# Tuning a minibinder one candidate at a time

The target was the cyclin-dependent kinases regulatory subunit from *Pichia*.

Target sequence: MQDLQQEQAQAQEQAKAQAQAQAQAQLQRHQQQHPSHYGASQVPRPKPLTPQERERIFAYRDKYYYSPRYADDDYEYRHVALPRDMLKIIPSDFFDESGTFKILLEDEWRSQLGITQSLGWVHYGCHAPEPHILLFRKPKN

Starting minibinder: SADEELLEAIYSNPELFKAYMEIIKEAYSKGPEGEAKIAKEGSRFLFRKMFKKFPELEELYEKLKKQ

Computed backbone of the complex, before any changes:
Amino acid sequence: MQDLQQEQAQAQEQAKAQAQAQAQAQLQRHQQQHPSHYGASQVPRPKPLTPQERERIFAYRDKYYYSPRYADDDYEYRHVALPRDMLKIIPSDFFDESGTFKILLEDEWRSQLGITQSLGWVHYGCHAPEPHILLFRKPKN
Amino acid sequence: SADEELLEAIYSNPELFKAYMEIIKEAYSKGPEGEAKIAKEGSRFLFRKMFKKFPELEELYEKLKKQ
């Protein structure tokens, strides 16, 4: 039991370190594509949702819209539209000063906002006219 | 504003909502050209494509602009 708890704690720390490494990689790729709007290396991460915030947010999950995929030579793409009413209840530290979402890490959009899609999808940009629409891409095999 | 009220009408009607989401997808599927149009014109670029499919929506929008 104590050995299992130590293994789980070490796995948790390794997952946090991997998430930080993924954040840096996502920030670098995003800056290369959208440098003027997404200087994400200087952007603080949103705090994990409280249980009450998560409960309110997760109640919307059945209303999320997942677009069909589209592609270019390098990536598959999709956008996910959250119900507009969610913008009122998502904590402000998920958004930048312009009122669009920060570039979110996988844990942030998957575990905190309840967006469910296969592994490999990366939040990479915004549809600024309608900030509840998140843009995702996935490298082709 | 008229833009916001039009969006509300679109989002509250399932047929219009699905068409609008497809138009957004089509715009981004054009790559940098579509992204540039969205950046320059915002939602109004997308509204014009909606009006071709739903002319009655253009009539609504013109009424909203007159208010």
């Amino acid at each position: 039991m104590q050995d299992l708890q130590q293994e789980q704690a070490q796995a948790q720390e390794q997952a946090k370190a991997q998430a930080q490494a993924q954040a840096q990689a996502q920030l670098q790729r995003h800056q290369q594509q959208h440098p003027s709007h997404y200087g994400a290396s200087q952007v603080p991460r949103p705090k994990p949702l409280t249980p009450q915030e998560r409960e309110r947010i997760f109640a919307y999950r059945d209303k999320y819209y997942y677009s069909p995929r589209y592609a270019d030579d390098d990536y598959e793409y999709r956008h996910v539209a959250l119900p507009r009413d969610m913008l009122k209840i998502i904590p402000s530290d998920f958004f930048d000063e312009s009122g669009t979402f920060k570039i979110l890490l996988e844990d942030e959009w998957r575990s905190q906002l309840g967006i469910t899609q296969s592994l490999g999808w990366v939040h990479y940009g915004c549809h600024a006219p309608e900030p509840h629409i998140l843009l995702f891409r996935k490298p082709k095999n | 504003s008229a833009d916001e009220e039009l969006l509300e009408a679109i989002y509250s009607n399932p047929e219009l909502f699905k068409a609008y989401m497809e138009i957004i997808k089509e715009a981004y599927s054009k790559g940098p050209e579509g992204e540039a149009k969205i950046a320059k014109e915002g939602s109004r670029f997308l509204f014009r494509k909606m009006f071709k499919k739903f002319p009655e929506l253009e009539e609504l929008y013109e009424k909203l602009k007159k208010q």

All structures and binding outcomes here were computed rather than measured.

## 1. Y28F

Y28F sharply reduced predicted binding relative to the starting design. In the binder's second helix, Tyr28 had rested against the target's Tyr70, His127 and Leu135 and hydrogen-bonded to His127. The mutant could not be placed reliably on the target. Phenylalanine lacks only the hydroxyl, so that hydrogen bond probably mattered.

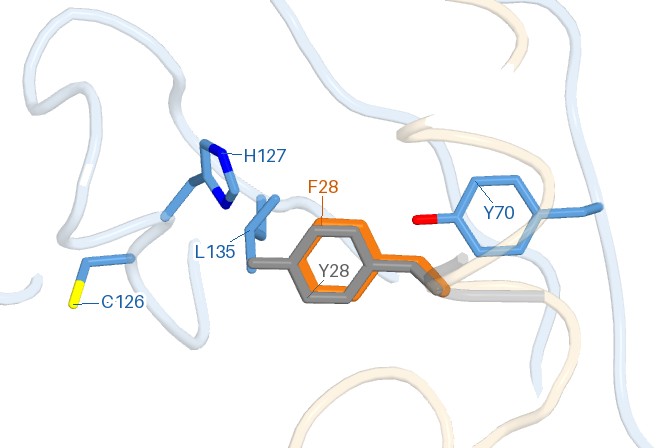
Y28F overlaid on the earlier pose, with the old side chain gray, the new one orange, and target residues Tyr70, Cys126, His127 and Leu135 blue. Each close-up shows one of several predicted models, with close polar atoms joined by dashes; the text follows the consensus of the predictions, so the two can differ.

## 2. Y20E+I24L

Y20E+I24L was predicted to be very harmful. In helix 2, the binder's Tyr20 had packed against and hydrogen-bonded to target Glu130, while Ile24 met target His79. No convincing complex emerged. A new carboxylate may have repelled Glu130, but neither mutation was tested alone.

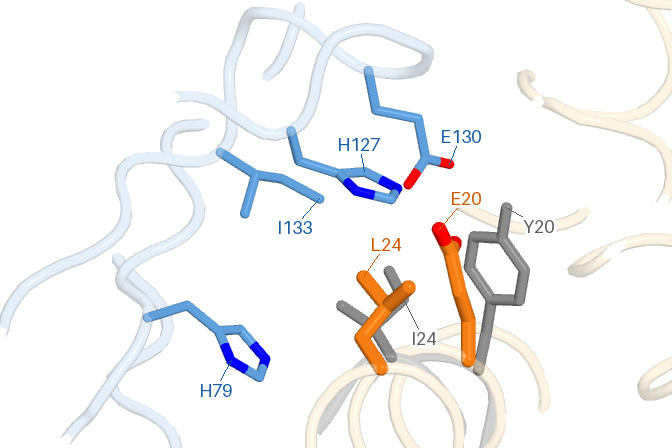
Y20E+I24L beside target His79, His127, Glu130 and Ile133.

## 3. E8D

With E8D, predicted binding improved, and this candidate became the best design so far. Like the glutamate before it, Asp8 in binder helix 1 formed a salt bridge with target Arg84. The shorter side chain may have held its charge in place with less loss of flexibility.

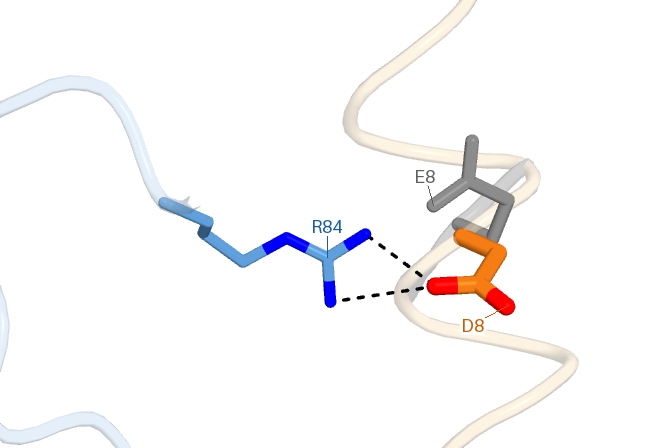
E8D next to target Arg84.

## 4. D8H

Predicted binding was greatly reduced by D8H. The binder's Asp8 had paired with target Arg84, whereas the histidine version had no dependable pose. A mostly neutral ring was presumably a poor substitute for a negative charge.

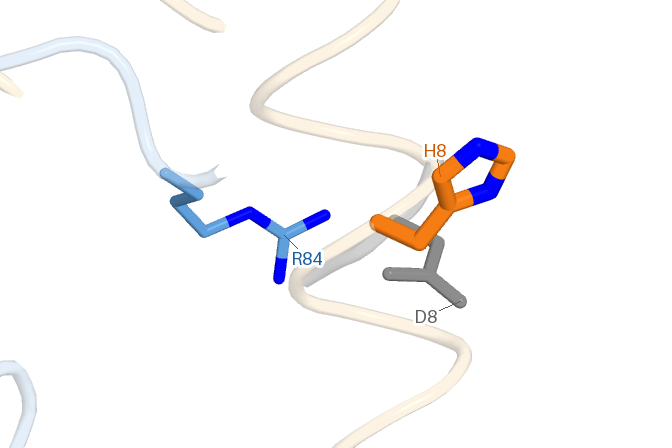
D8H superimposed on the earlier pose, near target Arg84.

## 5. I38L

I38L was predicted to do considerable harm. Ile38, in binder helix 3, had leaned on the target's His127 and Pro129, and with leucine the binder's placement became uncertain. These side chains share size and hydrophobicity, which suggests that the position of the branch mattered.

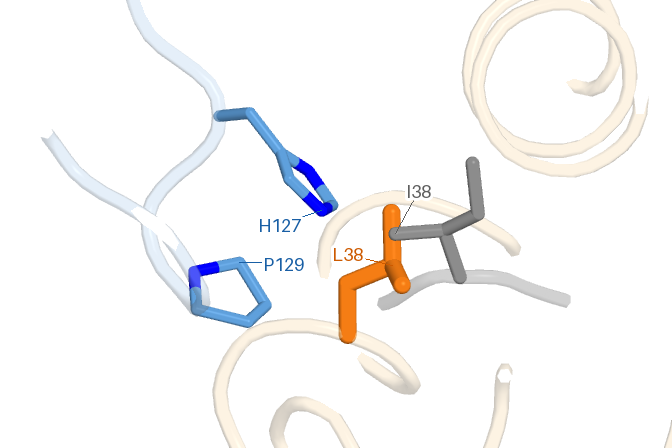
I38L with target His127 and Pro129.

## 6. I24G

The I24G candidate showed much reduced predicted binding. The binder's Ile24 had contacted target His79, and without it no reliable complex was modelled. Glycine removes the packing surface and tends to loosen helices, either of which could have contributed.

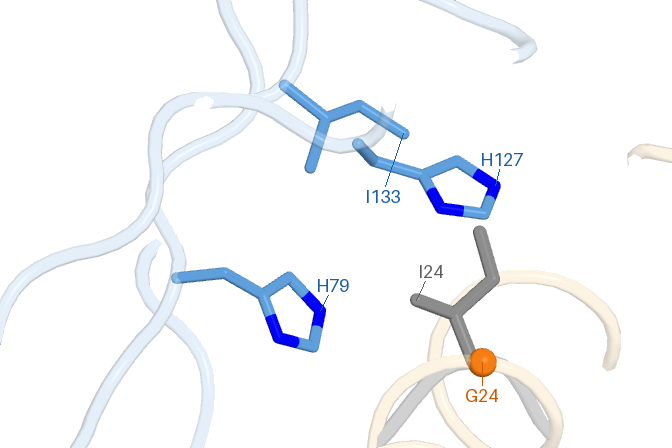
I24G laid over the earlier pose, with target His79, His127 and Ile133.

## 7. D8W

D8W reduced predicted binding severely. The salt bridge to target Arg84 gave way to a tryptophan that only grazed Arg84 and Asp85. Binder Lys25 also lost contact with target Pro68, as did binder Ser29 with target Tyr70, suggesting that the disturbance reached helix 2.

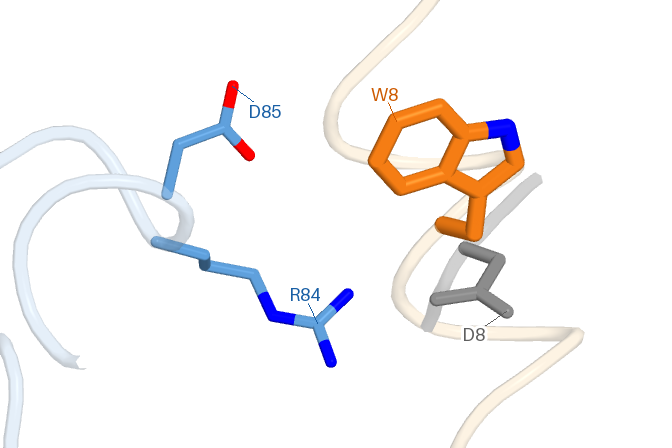
D8W near target Arg84 and Asp85.

## 8. P32K

P32K was predicted to be helpful and was carried forward with E8D. Neither proline nor lysine at this position in binder helix 3 touched the target consistently, so contacts did not explain the gain. The mutation may have acted through the helix's shape or the binder's overall charge.

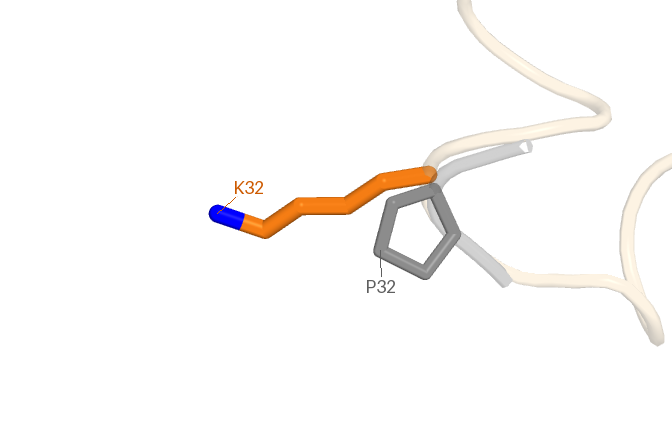
P32K, with no target residue close enough to draw.

## 9. K25E

After K25E, predicted binding was strongly reduced. Lys25 in binder helix 2 had lain against the target's Pro68, Tyr70 and His79. Glutamate no longer reached His79, and binder Tyr11 lost its hydrogen bond to target Glu130. A carboxylate probably suited these rings less well than lysine's long hydrocarbon stem.

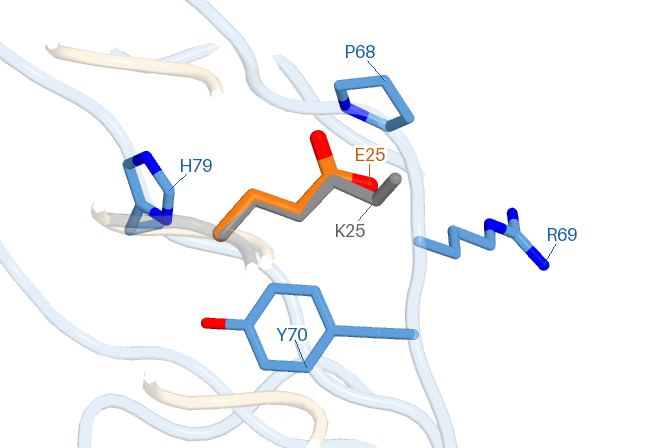
K25E with the old binder overlaid on the new pose, beside target Pro68, Arg69, Tyr70 and His79.

## 10. K25A+S43A

The pair K25A+S43A was predicted to be highly harmful. Binder residue 25 traded the target's Pro68, Tyr70 and His79 for Tyr65. In binder helix 4, Ser43 had brushed target Pro129 and Glu130, while alanine brushed only Pro129. Lost packing at position 25 was a plausible cause, though the mutations were not separated.

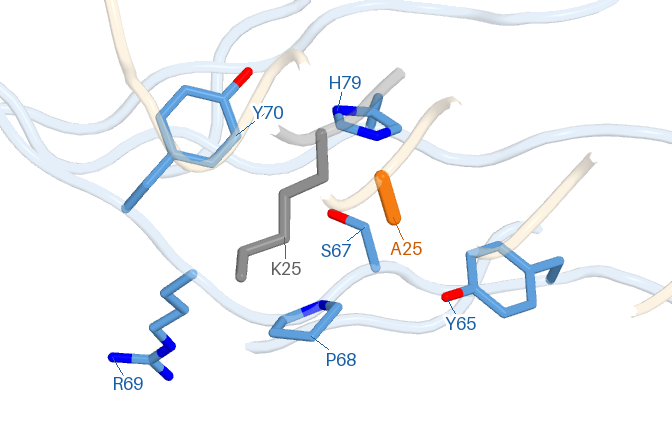
K25A among target residues including Tyr65, Pro68, Tyr70 and His79.

## 11. L46H

L46H brought a large reduction in predicted binding. Leu46 in binder helix 4 had only skimmed target His127 and Glu130. Histidine kept a faint contact with His127, which binder Ile24 now also met. These small shifts did not explain the loss; the leucine may have supported the binder's own fold.

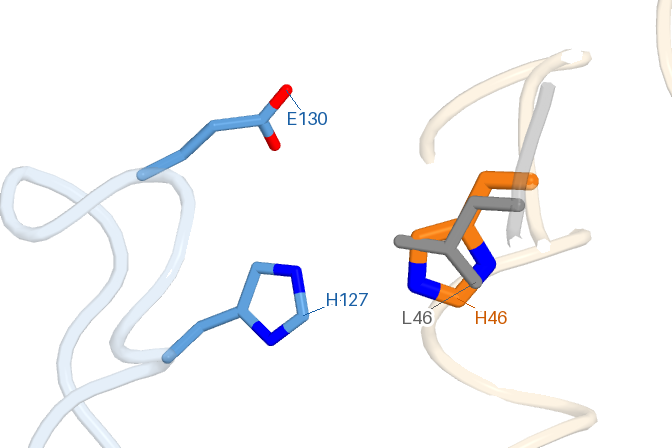
L46H alongside target His127 and Glu130.

## 12. I38D

Predicted binding was heavily reduced with I38D. The binder's Ile38 had covered target His127 and Pro129, but the aspartate candidate found no trustworthy pose. Burying a charge there was probably costly, although the leucine result suggested that shape counted too.

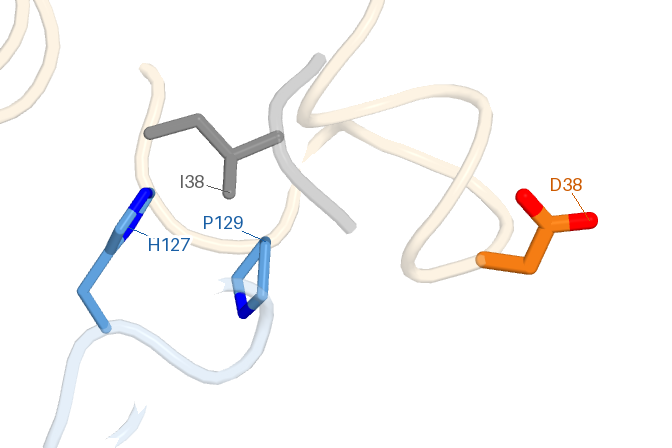
I38D placed on the earlier pose, by target His127 and Pro129.

## 13. S29I

S29I was predicted to be harmful. Serine and isoleucine at this position in binder helix 2 both touched target Tyr70, leaving no clear explanation in the contacts. The bulkier, branched side chain may have fitted less comfortably beside the ring.

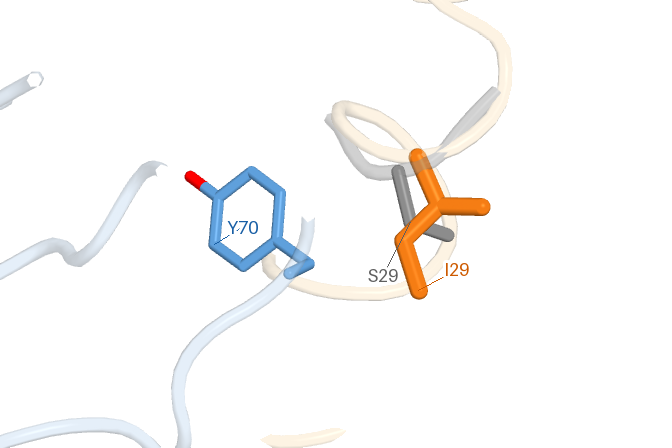
S29I beside target Tyr70.

## 14. E4K+K25T

E4K+K25T improved predicted binding, and both mutations entered the best design so far. Binder residue 4 had no lasting target contact before or after. Thr25 kept lysine's packing against target Pro68, gave up Tyr70, and met His79 through a hydrogen bond. That bond or the charge reversal at position 4 could have helped, but neither was isolated.

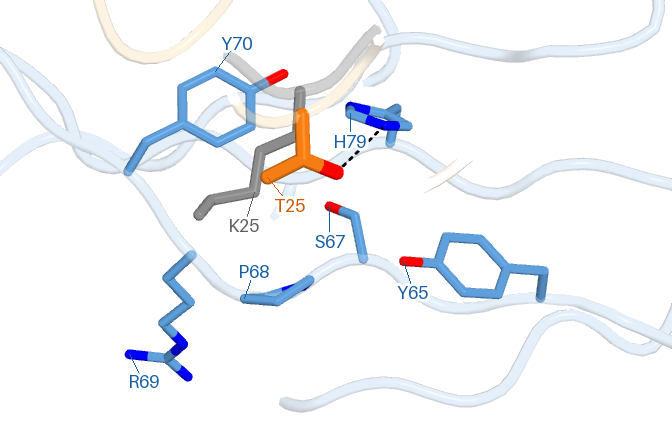
K25T with target residues including Pro68, Tyr70 and His79.

## 15. T25L

Predicted binding improved with T25L, which was kept. The binder exchanged threonine's hydrogen bond for broader packing across the target's Ser67, Pro68, Tyr70 and His79, suggesting that leucine filled this patch well. Nearby, binder Met21 gained target Ile133, binder Tyr28 gained His79, and binder Ile24 switched from His79 to His127.

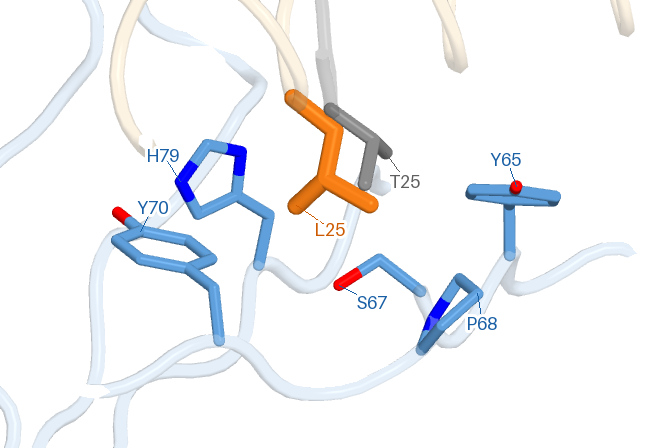
T25L facing target Tyr65, Ser67, Pro68, Tyr70 and His79.

## 16. Y11D

Y11D was predicted to be severely harmful. Tyr11 in binder helix 1 had nestled against target Arg84 and His132 and hydrogen-bonded to Glu130 and His132. The mutant had no credible placement. Aspartate removed the ring and may also have repelled Glu130.

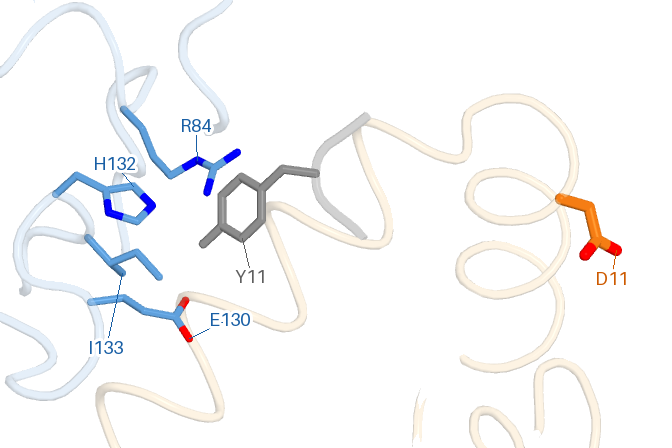
Y11D overlaid on the earlier pose, with target Arg84, Glu130, His132 and Ile133.

## 17. Y11L

Y11L reduced predicted binding. The binder's leucine still met target Arg84 but lost tyrosine's hydrogen bonds and its packing against His132. Binder Ser43 gained a hydrogen bond to target Glu130. The remaining packing may explain why leucine cost less than aspartate.

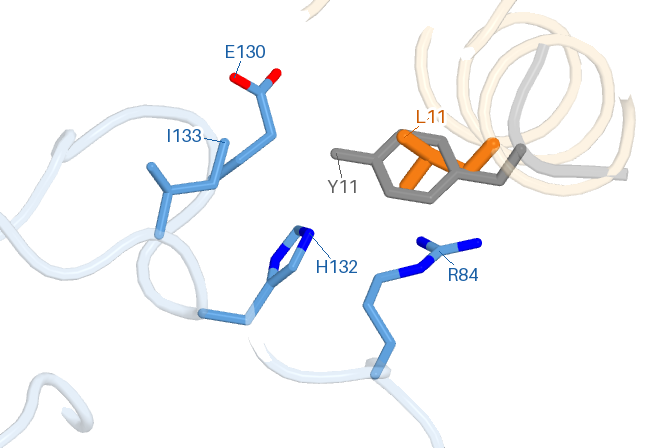
Y11L near target Arg84, Glu130, His132 and Ile133.

## 18. D8F

With D8F, predicted binding was greatly reduced. Phenylalanine hardly reached target Arg84, aspartate's salt-bridge partner. Binder Ile24 also lost target His127, and binder Leu25 lost target Ser67 and His79. As with histidine and tryptophan, a ring apparently could not replace the charge.

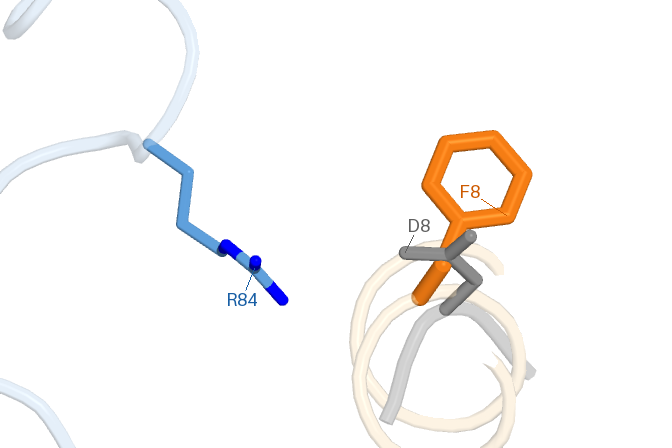
D8F by target Arg84.

## What this target wants from a binder

The overall best design came from candidate 15 and carried E4K+E8D+K25L+P32K. Its predicted binding was greatly improved over the start, and its interface was modelled with confidence.

Final sequence: SADKELLDAIYSNPELFKAYMEIILEAYSKGKEGEAKIAKEGSRFLFRKMFKKFPELEELYEKLKKQ

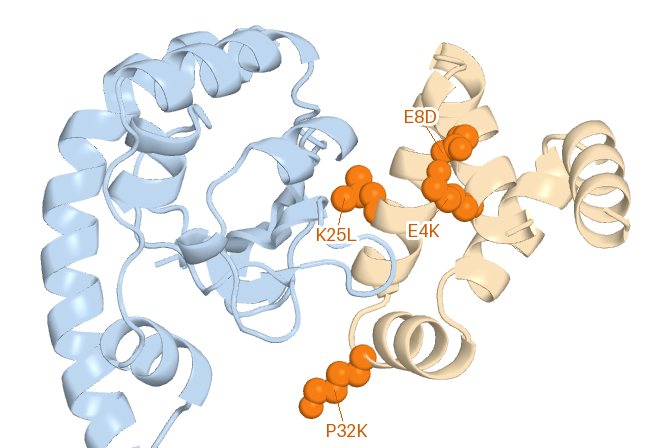
The whole final complex, with the target pale blue, the binder pale orange, and side chains that differ from the start as orange spheres.

On binder helix 1, the predictions favored an acid at position 8, preferably aspartate, opposite target Arg84, and tyrosine at 11 to hydrogen-bond with target Glu130 and His132.

On binder helix 2, they favored leucine at 25 across the target's Pro68, Tyr70 and His79, tyrosine at 28 for its hydrogen bond to target His127, isoleucine over glycine at 24, and serine over isoleucine at 29. Binder Tyr20 engaged target Glu130 but was changed only in a pair, and binder Phe17 and Met21, against target Tyr65, went untested.

On the remaining helices, the preferred binder residues were Ile38 against target His127 and Pro129, Leu46 at the interface's edge, and Lys32 outside it.

The predictions argued against rings at binder position 8 and acids at 11, 25 or 38. They also warned against trusting conservative swaps, since Y28F and I38L were both predicted to be very harmful.